# A nanobody against a bacterial AIG2-like protein

The target is a bacterial gamma-glutamylcyclotransferase AIG2-like domain-containing protein: MTHRVFSYGTLRQAAVQTALYGREVPTTADALPGFRLDWLRITDAAVIATSGSDRHPILRRGSAHDAVEGAFLELTDDELSATDAYEVDDYVRRAVVLASGLEAWAYLATDAAR

The starting binder is a 119-residue nanobody: QVKLQESGGGLVQPGGSLRLSCASSVPVSSLLAMGWYRQAPGKQRELVAGIGIRGSLDYADSVKGRFTISRDDAKNTVFLQMNSLTTEDTAVYYCNAGKANRFYYKEYWGQGTQVTVSS

The nanobody's CDR1 and CDR2 loops sit by the target helix carrying V16, A19 and L20. CDR3 pairs its backbone with target T10 and spreads between target Y86 and E87 in one helix and T50 and S51 in another. Numbering is sequential along each chain and follows no antibody scheme.

All structures and outcomes here come from computation, not experiment. Each candidate is made from, and compared with, the best design so far, called the template.

## CDR3 and the rim of the site

The first candidate is R102I+Y104K. Binder R102 makes backbone hydrogen bonds to target T10, a salt bridge to E87 and contact with Y91, while binder Y104 rests on target S51. Predicted binding is far worse than the template's. No reliable pose emerges, so the contacts cannot explain the loss, and neither edit can be singled out.

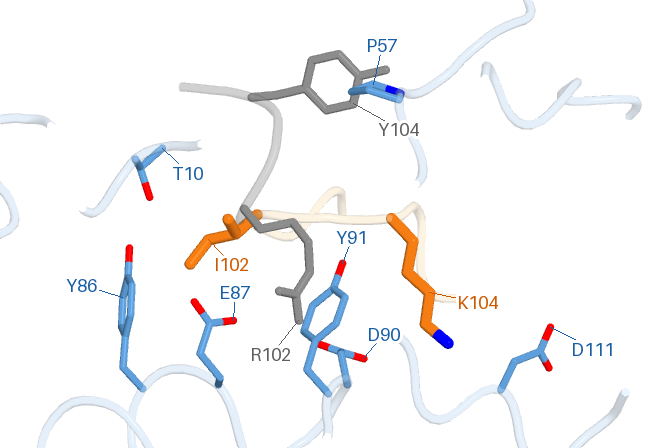
R102I+Y104K near target T10, E87 and Y91, with old side chains in gray, new ones in orange and target residues in blue. Throughout, dashed lines are the polar contacts of just the one model drawn; the discussion ignores those that don't recur across predictions.

Y105D replaces a binder tyrosine lying against target A15. The computed outcome is a large loss of binding. The model cannot place this candidate with confidence. A short, charged side chain may be a poor substitute for a ring beside alanine's methyl group.

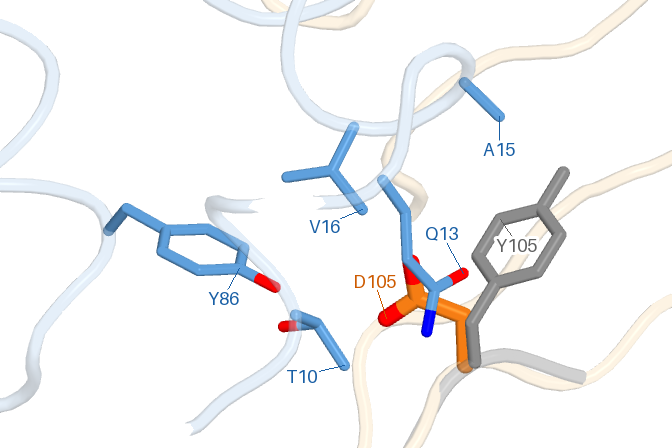
Y105D, laid onto the template's pose, near target Q13, A15 and V16.

In D58T+F103W, binder D58 has no lasting target contact, and F103 touches target Y8 and P57. Modelled binding strength seems higher than the template's, and both edits carry forward. W103 meets target H56, P57 and Y91 and hydrogen-bonds to the P57 backbone, while T58 only grazes target T18. The larger ring could help, as could removing a charge at the rim, but the pair does not separate these effects.

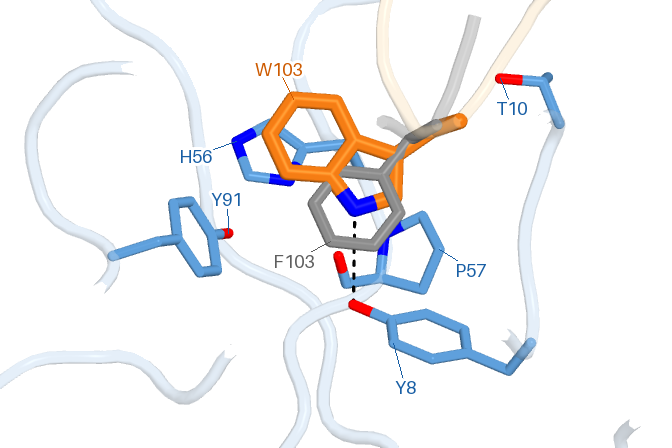
F103W among target Y8, H56, P57 and Y91.

R102D+K106R changes binder R102, which now also hydrogen-bonds to target Y8, and binder K106, which has no consistent partner. The variant is predicted to be strongly affinity-lowering. It yields no trustworthy pose. Repulsion between the aspartate and target E87 is plausible, though K106R may contribute.

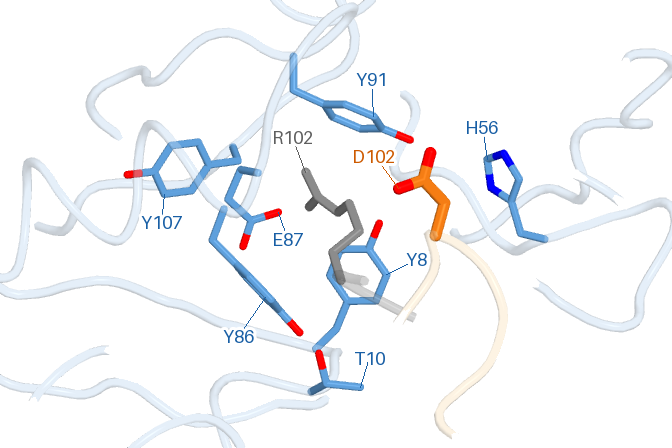
R102D, laid onto the template's pose, near target Y8, T10 and E87.

## CDR2 at the helix end, and the ring at 103

G52A+S56F alters two small binder residues: G52 skims target A19, and S56 skims target T18, A19 and G22. The computed verdict is an improved binder, which becomes the template. A52 now sits against target A19, and F56 covers target Y21 and G22. Together they seem to turn glancing contacts into nonpolar packing where the helix ends.

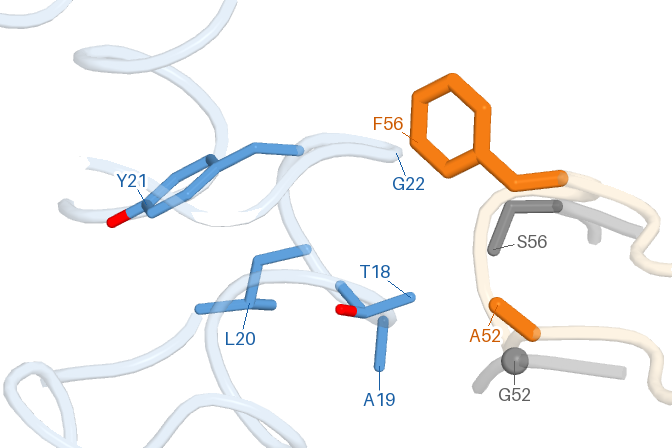
G52A+S56F along target T18 to G22.

A52P replaces the binder alanine resting on target A19. Binding is expected to be far worse than the template's. Proline still touches A19, but binder R54 loses its hydrogen bond to the target L20 backbone, and binder F56 leaves target Y21 and G22. Proline restricts the backbone and probably reshapes CDR2, so keeping the local contact is not enough.

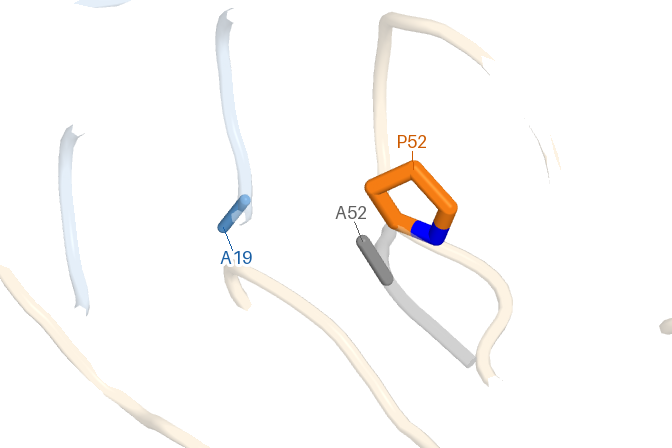
A52P beside target A19.

W103F restores the original residue where the binder's tryptophan touches target Y8, H56, P57 and Y91. The predicted outcome is no real change in binding, and the template keeps W103. Phenylalanine holds all those contacts except Y91. Either ring appears adequate here, which cautions against crediting the earlier D58T+F103W gain to tryptophan alone.

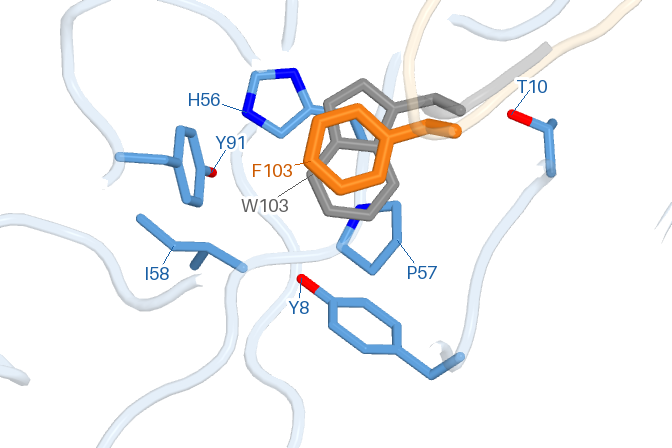
W103F among target Y8, H56, P57 and Y91.

F56V shrinks the binder side chain covering target Y21 and G22. Modelled binding strength seems lower than the template's. Valine keeps G22 but loses Y21, and a new hydrogen bond from binder R102 to the target Y107 backbone does not compensate. Valine is probably too short to span this patch.

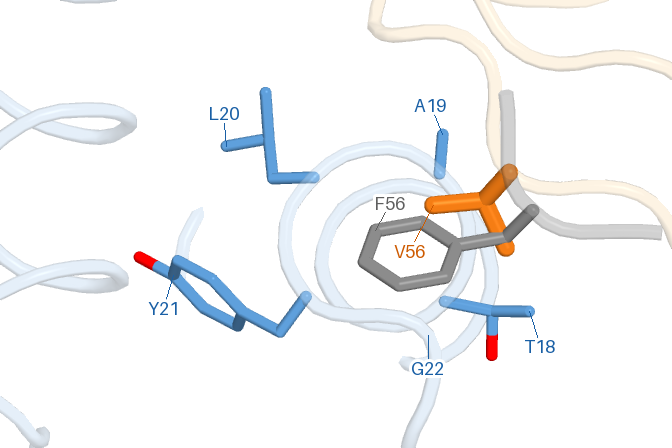
F56V near target Y21 and G22.

## Around target T10 and E87

In L32M+R102E, binder L32 of CDR1 lies on target V16, A19 and L20, while binder R102 engages target Y8, T10, E87 and Y91. The variant is computed to lower affinity sharply. M32 trades target V16 for Y86. E102 keeps the backbone bonds to T10 and adds hydrogen bonds to target S7 and the G9 backbone, but brings a negative charge close to E87. Repulsion may outweigh the new bonds, although methionine's share is unknown.

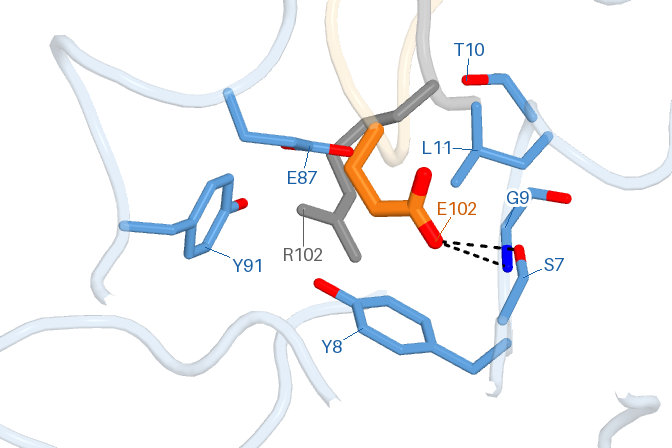
R102E near target S7, G9, T10 and E87.

R102N acts alone on that same arginine, the salt-bridge partner of target E87. The predicted verdict is an improved binder, and N102 joins the template. Asparagine hydrogen-bonds to target Y8 and E87 while preserving the T10 and Y91 contacts. Elsewhere, binder W103 gains target I42 and S51, and binder Y108 regains a hydrogen bond to the target T50 backbone. A compact, neutral amide may satisfy this polar site while letting the rest of CDR3 settle more closely.

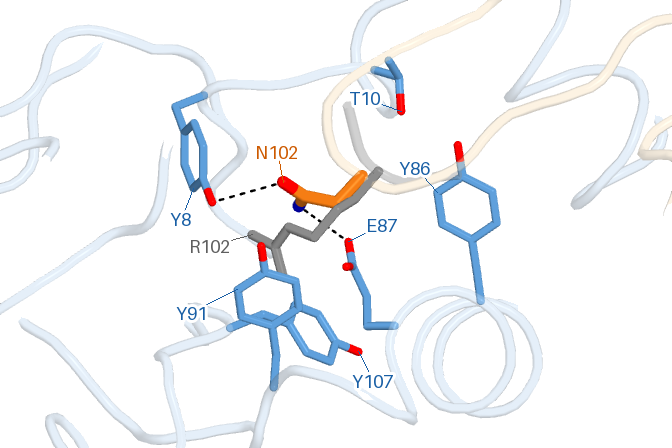
R102N among target Y8, T10, E87 and Y91.

## The aromatic stretch of CDR3

W103L+Y105Q removes two binder rings: W103, against target I42, S51, H56 and P57, and Y105, against target A15. Predicted binding is far worse than the template's. The model finds no dependable placement. Lost aromatic packing is a reasonable guess, but it cannot be assigned to either position.

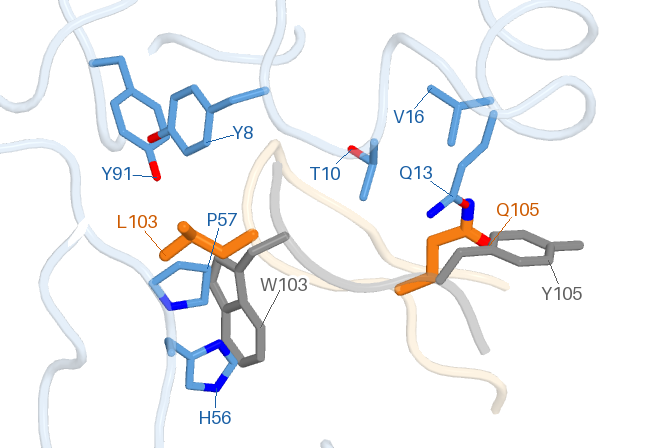
W103L+Y105Q near target Q13, V16, H56 and P57.

Y105W+K106N enlarges the binder ring on target A15 and replaces a lysine that now brushes target A49 and T50. The computed outcome is a large loss of binding. W105 reaches target A15 and V16, and N106 hydrogen-bonds to the target T50 backbone, but binder A100 loses target Y86. The new contacts may come at the price of shifting the loop.

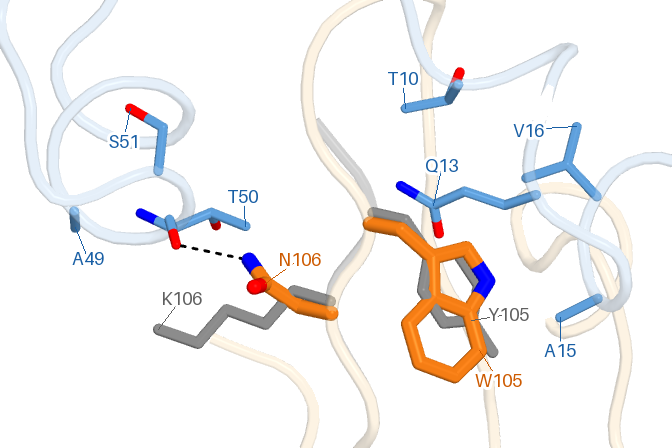
Y105W+K106N near target A15, V16, A49 and T50.

## Polar contacts and their flanks

N102D puts an acid in place of the binder amide that hydrogen-bonds to target Y8 and E87. Modelled binding strength seems lower than the template's. The backbone bonds to target T10 survive, but the bonds to Y8 and E87 vanish. Aspartate is nearly the same size as asparagine, so the likely causes are its lack of a side-chain hydrogen-bond donor and its negative charge beside E87.

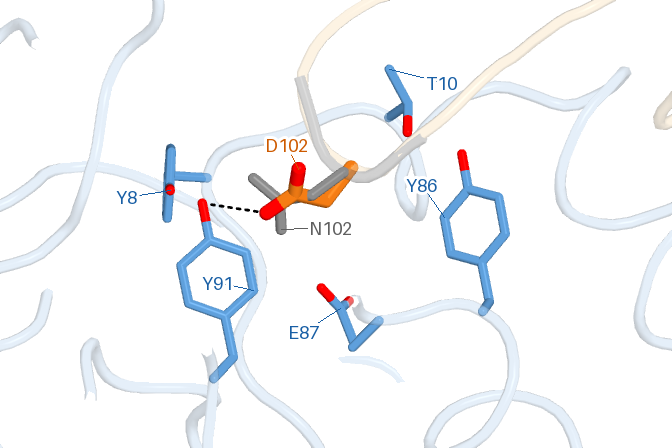
N102D near target Y8, T10 and E87.

A100S+N102Q changes the binder alanine on target Y86 and lengthens the amide bonded to target Y8 and E87. The variant is predicted to be affinity-lowering. S100 hydrogen-bonds to Y86, but Q102 loses the Y8 and E87 hydrogen bonds. The contacts that binder W103 and Y108 gained with R102N also disappear. Glutamine may be too long to aim its amide well, though serine could share the blame.

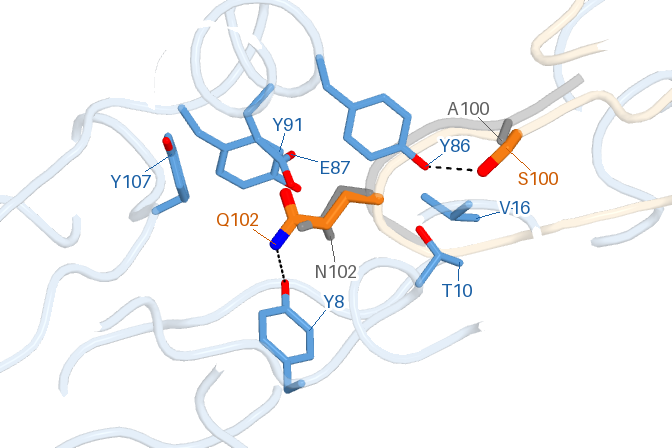
A100S+N102Q near target Y8, Y86 and E87.

R54W+F56W edits CDR2, where binder R54 touches target L20 and A82 and bonds to the L20 backbone, and binder F56 covers target Y21 and G22. The computed verdict is an impaired binder. W54 lies on target L20 and A85, while W56 keeps the Y21 and G22 contacts and takes over the bond to L20. With so much preserved, the contacts do not explain the loss.

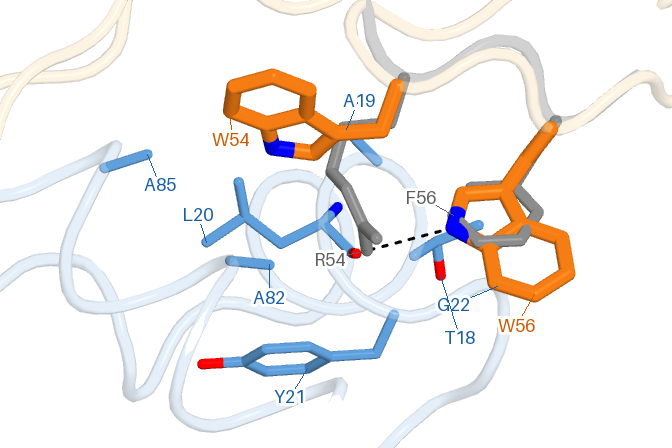
R54W+F56W near target L20, Y21, G22, A82 and A85.

N102L+Y105H replaces the binder amide bonded to target Y8 and E87 and the tyrosine on target A15. Binding is expected to be worse than the template's. L102 keeps the backbone bonds to target T10 and touches E87 and Y91, but its side chain cannot hydrogen-bond. H105 exchanges A15 for a hydrogen bond to target Q13. Either change could account for the decline.

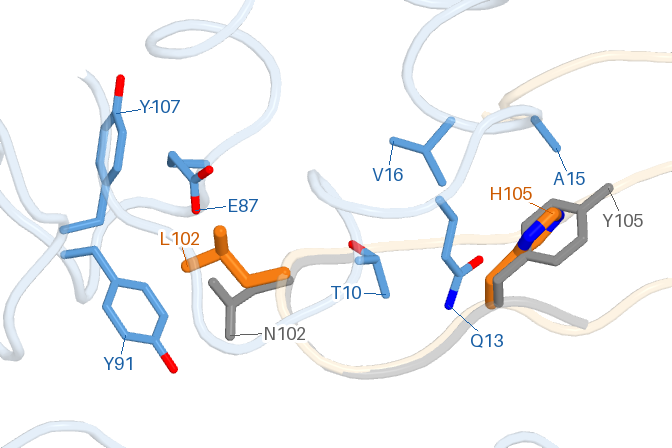
N102L+Y105H near target Q13, A15, E87 and Y91.

## The interface as a whole

The best design is the start plus G52A+S56F+D58T+R102N+F103W: QVKLQESGGGLVQPGGSLRLSCASSVPVSSLLAMGWYRQAPGKQRELVAGIAIRGFLTYADSVKGRFTISRDDAKNTVFLQMNSLTTEDTAVYYCNAGKANNWYYKEYWGQGTQVTVSS

Its predicted binding is far better than the starting design's, and its interface is modelled with moderate confidence.

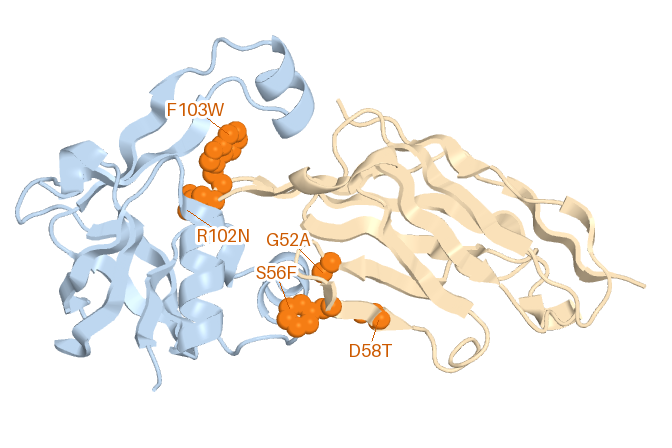
The whole final complex, with the target in pale blue, the binder in pale orange and side chains that differ from the start as orange spheres.

The predictions favor a CDR3 anchored to target T10 through the backbone of binder residues 101 and 102. At 102 they prefer asparagine, which hydrogen-bonds to target Y8 and E87, even over a salt-bridging arginine. They favor tryptophan or phenylalanine at binder 103, against target H56 and P57, and tyrosine at binder 105, against target A15. In CDR2, they favor alanine at 52 together with phenylalanine at 56, covering target A19, Y21 and G22. Binder L32, R54, A100 and Y104 also line the interface and look worth keeping, although each is changed only alongside another edit.

The predictions argue against acids at binder 102 or 105, proline at 52, a short side chain such as valine at 56, and removing the rings at 103 and 105 together.